# Side-chain requirements of a nanobody directed at YtrA

An arginine projected from a loop of the target, just beyond a helix ending in a glutamate and a leucine. It marked the site on YtrA, an HTH-type transcriptional repressor from Bacillota, against which a 118-residue nanobody was modelled. Every structure and every conclusion about binding below was computed, and none was measured.

Target sequence: MQLKDQIKCAIATGRLRPGEQLPTVRQLAVELRINPNTVSRVYSELEREGLLATRQGKGSFVQEKNVVSPALPVLEKLIDDLLVRALELGFSIDQVMDILQKKVKEAEPIGPEKGKRE

Starting nanobody: QVKLEESGGGLVQAGGSLRLSCAASGRTSGISGMGWFRQTPGKERELVAAISRNGIITHYADSVKGRFTISRDNAKSTVYLQMNSLKPEDTAVYYCAANDSLTGREYWGPGTQVTVSS

Modelled complex:
Amino acid sequence: MQLKDQIKCAIATGRLRPGEQLPTVRQLAVELRINPNTVSRVYSELEREGLLATRQGKGSFVQEKNVVSPALPVLEKLIDDLLVRALELGFSIDQVMDILQKKVKEAEPIGPEKGKRE
Amino acid sequence: QVKLEESGGGLVQAGGSLRLSCAASGRTSGISGMGWFRQTPGKERELVAAISRNGIITHYADSVKGRFTISRDNAKSTVYLQMNSLKPEDTAVYYCAANDSLTGREYWGPGTQVTVSS
């Protein structure tokens, strides 16, 4: 899961841009000294989640729609609705943030998720 | 050919920090993944950290996660290992390694001694 979370974070932060080509499964496995089956599984999972696209004979690419500006207002509205509903249910903003952080950890976030405590 | 040259090793007290550098020279255009290995007498050389060609994706041995950080500067053909919270168990010869995507060969530096006193 650490590899998957690193790639997702890189896409979300723009370090991997829409349309950017990733190393092949074999290349990345060699570069990181990890099992190619691990890389292959992660690429397949990310493709299924809509974050990568595979082009036959050309490899894996960051999906163009993952960083579409028109989708940001939709996400912002969903977050606004979440916060309003959470407060109506009696939760504080701090409680909402704790729950969100816990759910992120359950998805096995990328490597140094504890860096803020150090 | 490619030549790797480590620097930054030495003697440090437990809890201290060191920053290792490894500069690649020669025909560096084919270099892809880079990383650090370490070896103590009587044990097999073990991977410490590896970093992808573009510097975005990393892999760490479990024993150093959260304490060590690998990074690279492709303009200088250099990889770094920031080692924090050093323990006597980190005492080893640290070797820089690089993969050549054009030839499929691995290159290794001569190694640099890191000694952590208790």
């Amino acid at each position: 899961m650490q590899l998957k979370d690193q790639i997702k974070c890189a896409i979300a932060t723009g370090r991997l841009r829409p349309g950017e080509q990733l190393p092949t499964v074999r290349q990345l496995a060699v570069e990181l000294r990890i099992n190619p089956n691990t890389v292959s599984r992660v690429y397949s999972e990310l493709e299924r989640e809509g974050l990568l696209a595979t082009r036959q004979g050309k490899g894996s690419f960051v999906q163009e729609k993952n960083v579409v500006s028109p989708a940001l207002p939709v996400l912002e509205k969903l977050i606004d609705d979440l916060l309003v509903r959470a407060l109506e249910l009696g939760f504080s903003i701090d409680q909402v943030m704790d729950i969100l952080q816990k759910k992120v950890k359950e998805a096995e976030p990328i490597g140094p998720e504890k860096g803020k405590r150090e | 050919q490619v030549k790797l040259e480590e620097s930054g090793g030495g003697l440090v007290q437990a809890g201290g920090s060191l920053r290792l550098s490894c500069a690649a020279s020669g025909r560096t255009s084919g270099i892809s993944g880079m990383g650090w290995f370490r070896q103590t007498p009587g044990k097999e050389r073990e991977l410490v950290a590896a970093i992808s060609r573009n510097g975005i994706i990393t892999h760490y041995a479990d024993s150093v996660k959260g304490r060590f950080t690998i990074s690279r500067d492709n303009a200088k053909s250099t990889v770094y290992l920031q080692m924090n919270s050093l323990k006597p168990e980190d005492t080893a010869v640290y070797y820089c390694a690089a993969n050549d995507s054009l030839t499929g060969r691995e290159y290794w530096g001569p190694g640099t001694q890191v000694t952590v006193s208790s």

Residues are numbered sequentially along each chain, without an antibody numbering scheme. In the starting model, the target's R33 lay against the binder's framework residues F37 and L47 and formed a salt bridge with E106 of CDR3. CDR2 covered a largely nonpolar surface that included the target's I7, L16, L28, L32 and I34. Each candidate carried replacements in the binder and was compared with the parent, the best design up to that point.

## 1. Binder positions 32 and 50

The replacements S32->D in CDR1 and A50->I in CDR2 were predicted to destabilize the complex. In the parent, S32 rested against the target's E31, and A50 against its L32. The candidate had no reliable pose, so its contacts could not be read. Aspartate may have been repelled by the glutamate, or isoleucine may have been too large for the alanine's space. The parent was kept.

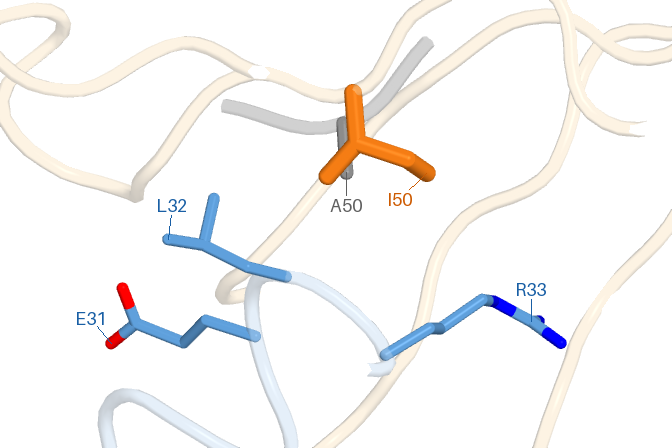
A50->I near target E31, L32 and R33, with the old side chain gray, the new one orange and target residues blue. Here and below, any dashes link polar atoms that lie close in one sampled model; the text counts only contacts that most of the models share.

## 2. Binder positions 50 and 52

With A50->V and S52->G, both in CDR2, the candidate was a poorer predicted binder and was discarded. A50 had contacted the target's L32, while S52 had grazed L28, E31 and L32. No dependable arrangement emerged. A branched residue at position 50 had again accompanied a loss, suggesting limited room, although glycine could also have loosened the loop.

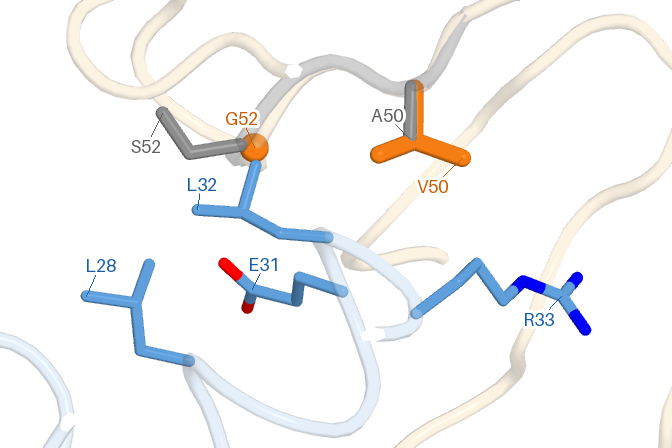
A50->V and S52->G, overlaid on the parent's pose, near target L28, E31, L32 and R33.

## 3. Binder positions 58 and 59

Combining T58->I with H59->A in CDR2 was predicted to diminish binding, and the parent stood. T58 had made backbone and side-chain hydrogen bonds with the target's Q6, and H59 had covered its L32 and I34. Isoleucine lacks the hydroxyl and alanine lacks the ring, so either loss might explain why this candidate could not be placed with confidence.

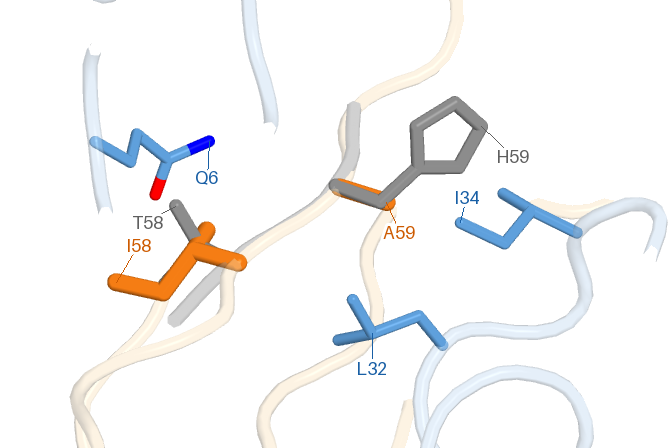
T58->I and H59->A, overlaid on the parent's pose, near target Q6, L32 and I34.

## 4. Binder positions 51 and 56

The CDR2 pair I51->M and I56->Y was predicted to be deleterious and was not retained. I51 had only brushed the target's E31 and L32, whereas I56 had packed against R15 and L16. The candidate's position remained uncertain. A compact aliphatic group may suit that leucine and the arginine's hydrocarbon stem better than a large ring does.

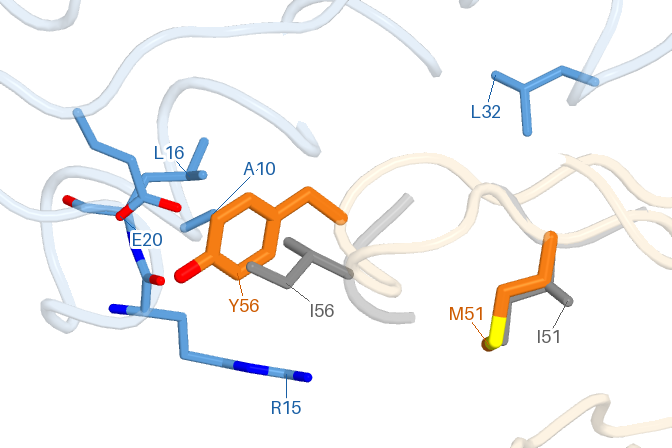
I51->M and I56->Y, overlaid on the parent's pose, near target A10, R15, L16, E20 and L32.

## 5. Binder positions 51 and 56

Introducing I51->H and I56->Q also gave a poorer predicted binder, leaving the parent unchanged. No trustworthy pose was found. Glutamine would offer the target's R15 and L16 less nonpolar surface than isoleucine had. Position 51 usually faces the nanobody core, however, so histidine might instead have disturbed the support beneath CDR2.

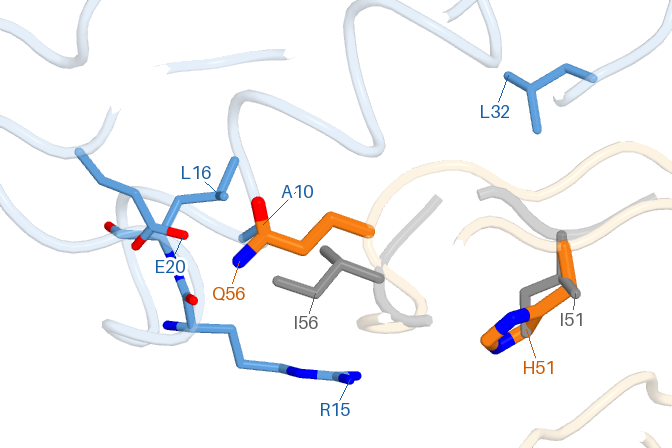
I51->H and I56->Q, overlaid on the parent's pose, near target A10, R15, L16, E20 and L32.

## 6. Binder positions 53 and 56

R53->Y together with I56->P, again in CDR2, was predicted to destabilize the complex, and neither was kept. The parent's R53 had made a backbone hydrogen bond to the target's E31. Tyrosine removed a positive charge near that acid, while proline constrained the backbone beside the target's R15 and L16. Without a reliable model of the candidate, both explanations remained conjectural.

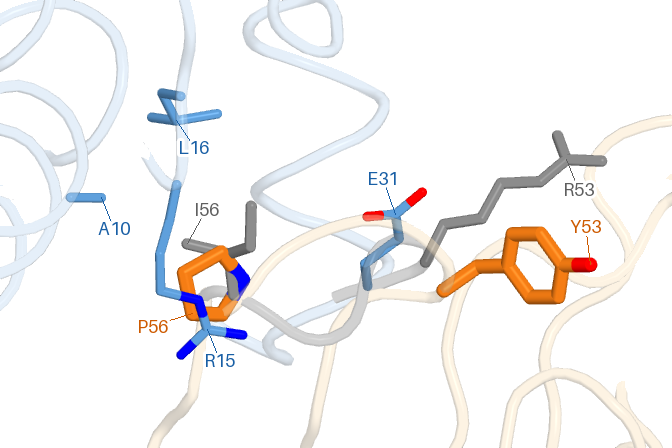
R53->Y and I56->P, overlaid on the parent's pose, near target A10, R15, L16 and E31.

## 7. Binder positions 32 and 54

S32->G in CDR1 and N54->S in CDR2 were predicted to boost binding greatly, and this candidate became the parent. Both positions lost contact: G32 only grazed the target's E31, and S54 gave up the asparagine's slight touch on L16 and E20. The gains appeared in CDR3, where S101 now packed against and hydrogen-bonded to the target's E31, and E106 added packing against R33. The smaller residues may have allowed the loops to settle differently, though their contributions could not be separated.

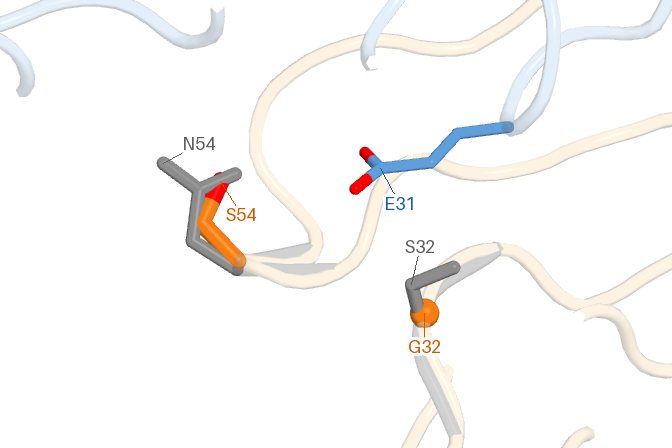
S32->G and N54->S near target E31, with the old binder overlaid on the new pose.

## 8. Binder positions 33 and 102

The replacements G33->D in CDR1 and L102->I in CDR3 were predicted to be strongly deleterious and were dropped. The binder's G33 had lightly touched the target's E31, while L102 had packed against Q27 and made a backbone hydrogen bond to R26. The candidate lacked a credible pose. Aspartate would add both bulk and like charge beside the glutamate, and isoleucine's branching might have strained the CDR3 backbone.

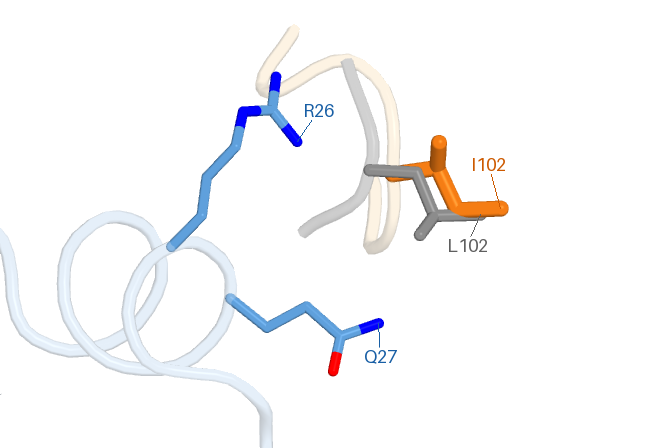
L102->I, overlaid on the parent's pose, near target R26 and Q27.

## 9. Binder positions 52 and 57

S52->E and I57->L in CDR2 produced a better predicted binder, and both were carried forward. Where serine had merely grazed the target's L28, E31 and L32, glutamate packed against all three. L57 kept the isoleucine's contacts with the target's I7 and L28 and exchanged L32 for Q6. Fuller packing may have outweighed two apparent costs: E52 lay close to the like-charged target E31, and the binder's E106 lost its packing against R33.

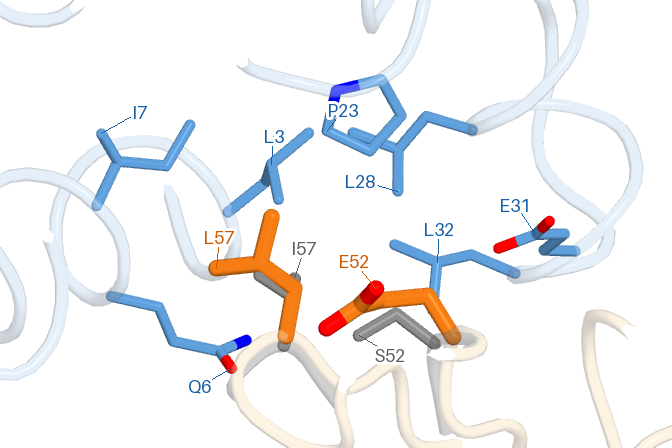
S52->E and I57->L near target L3, Q6, I7, L28, E31 and L32.

## 10. Binder positions 33 and 98

Pairing G33->V in CDR1 with A98->V in CDR3 was predicted to diminish binding sharply, so the parent remained. The binder's G33 and A98 had made marginal contact with the target's E31 and R33, respectively. Enlarging them left no well-defined complex. Such light contacts need not indicate spare room, and these small residues may have been what let the target approach.

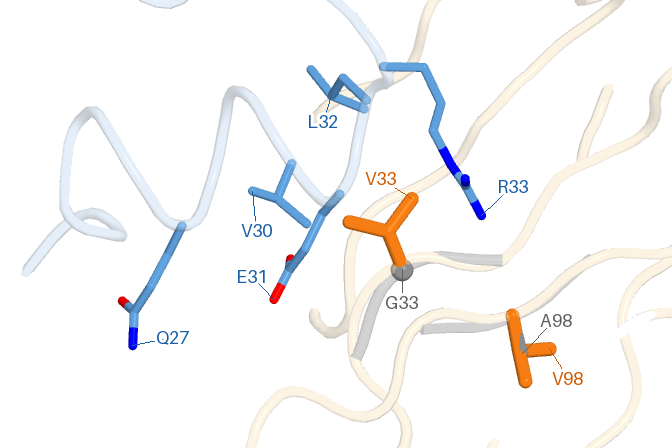
G33->V and A98->V, overlaid on the parent's pose, near target V30, E31, L32 and R33.

## 11. Binder positions 33 and 52

A candidate bearing G33->V and the CDR2 replacement E52->L was a far poorer predicted binder and was set aside. Leucine might have been expected to preserve E52's packing against the target's L28, E31 and L32 while removing the charge conflict, but no reliable pose resulted. Every replacement of the binder's G33 had accompanied a large loss, so crowding there was a plausible cause, and leucine's own effect remained unknown.

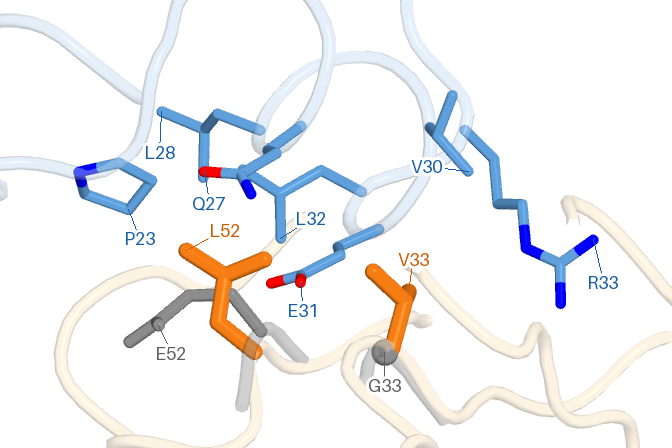
G33->V and E52->L, overlaid on the parent's pose, near target L28, E31, L32 and R33.

## 12. Binder positions 53 and 97

R53->K in CDR2 and A97->L in CDR3 were predicted to destabilize the complex severely, and the parent was retained. The candidate could not be positioned reliably. Lysine preserved the charge and could in principle have kept the backbone hydrogen bond to the target's E31. Suspicion therefore also fell on leucine, which was much bulkier than the alanine that had skirted the target's R33.

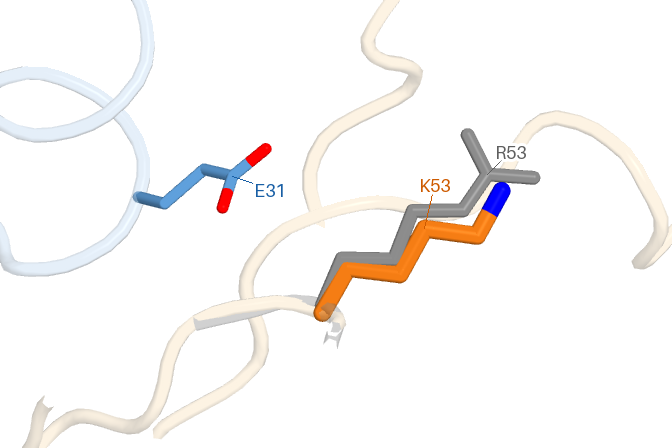
R53->K, overlaid on the parent's pose, near target E31.

## 13. Binder positions 32 and 57

The reversion G32->S, combined with L57->F, was predicted to be highly deleterious and was not adopted. Serine again packed against the target's E31, and phenylalanine added L3 and L16 to the leucine's contacts with Q6, I7 and L28. The binder's S101, however, lost its hydrogen bond to E31. More contacts thus did not mean a better design. Serine may have undone the benefit of candidate 7, or the ring may have fitted poorly.

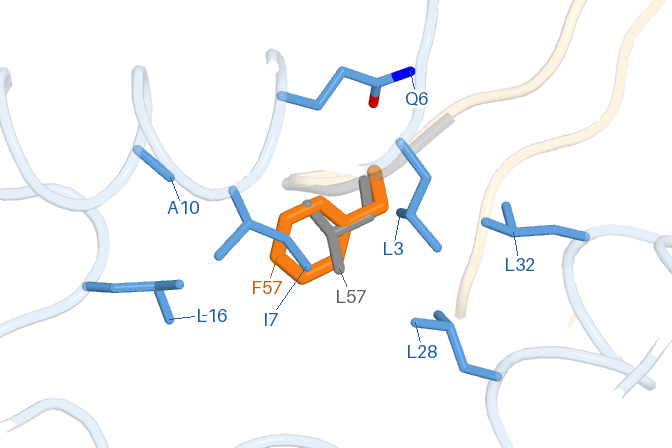
L57->F near target L3, Q6, I7, L16 and L28.

## 14. Binder positions 103 and 106

T103->I and E106->Q in CDR3 were predicted to stabilize the complex, and the candidate became the parent. Position 103 had no persistent target contact before or after. At position 106, a neutral hydrogen bond replaced the salt bridge to the target's R33. The binder's R53 gained packing against the target's E31, while S101 lost its hydrogen bond to that residue. These exchanges did not clearly explain the improvement.

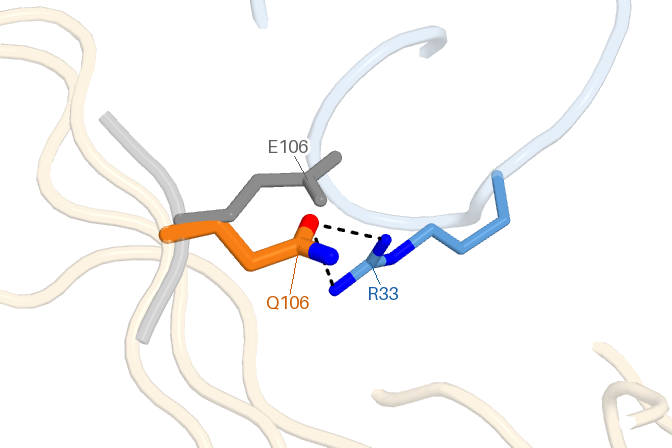
E106->Q near target R33.

## 15. Binder positions 104 and 106

With G104->R and the reversion Q106->E in CDR3, the candidate was a much poorer predicted binder and was rejected. G104 had made no lasting target contact, and Q106 had hydrogen-bonded to the target's R33. No convincing pose remained. Since earlier parents had accommodated E106, the lost pose may have owed more to replacing a glycine that shaped the loop.

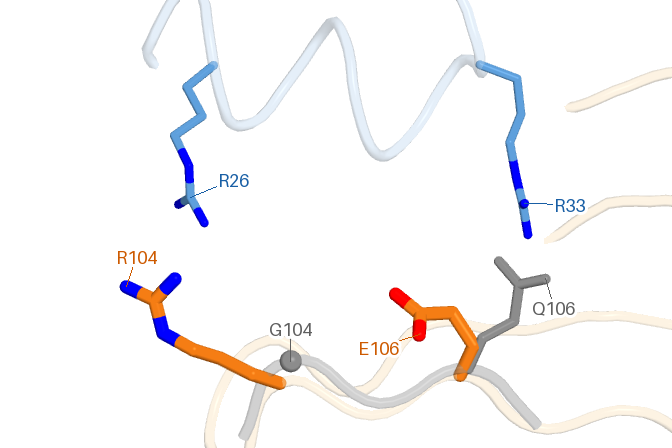
G104->R and Q106->E, overlaid on the parent's pose, near target R26 and R33.

## 16. Binder positions 99 and 106

The CDR3 replacements N99->D and Q106->E were predicted to diminish binding markedly, and the parent was kept. In the parent, both amides hydrogen-bonded to the target's R33. E106 restored the salt bridge, but D99 lost its hydrogen bond and lay near the target's E31, against which the binder's R53 no longer packed. With E52 already nearby, another carboxylate may have concentrated too much negative charge.

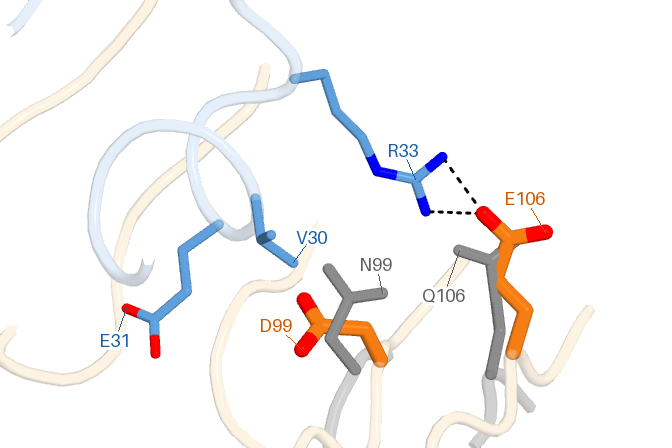
N99->D and Q106->E near target V30, E31 and R33.

## The resulting design and the preferences of the site

Candidate 14 was the best design overall, a far better predicted binder than the starting nanobody, with a confidently modelled interface. It carried S32->G, S52->E, N54->S, I57->L, T103->I and E106->Q.

Final nanobody: QVKLEESGGGLVQAGGSLRLSCAASGRTSGIGGMGWFRQTPGKERELVAAIERSGILTHYADSVKGRFTISRDNAKSTVYLQMNSLKPEDTAVYYCAANDSLIGRQYWGPGTQVTVSS

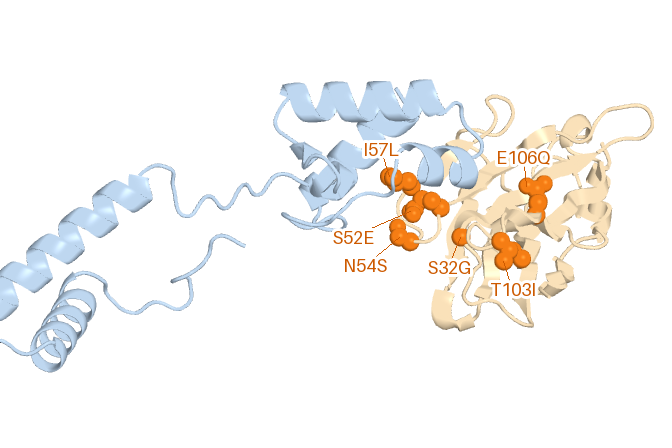
The whole final complex, with the target pale blue, the binder pale orange and side chains differing from the start as orange spheres.

Because replacements came in pairs, the preferences of individual positions remained inferences. Around the target's R33, the predictions favored packing from the binder's F37 and L47 and hydrogen bonds from the neutral amides N99 and Q106. The target's E31 was met by the binder's R53, which formed a salt bridge in the final model, and by E52, whose packing apparently compensated for its charge.

Along the nonpolar surface, the predictions favored a small A50 against the target's L32, aliphatic I56 against R15 and L16, aliphatic L57 against I7 and L28, and H59 against I34. Hydrogen bonds from the binder's T58 to the target's Q6, and from the Y60 backbone to Q2, secured the edge.

The models also favored glycine at binder positions 32, 33 and 104. They argued against added bulk at 50, 97 and 98, aromatic rings at 56 and 57, and further acidic side chains near the target's E31.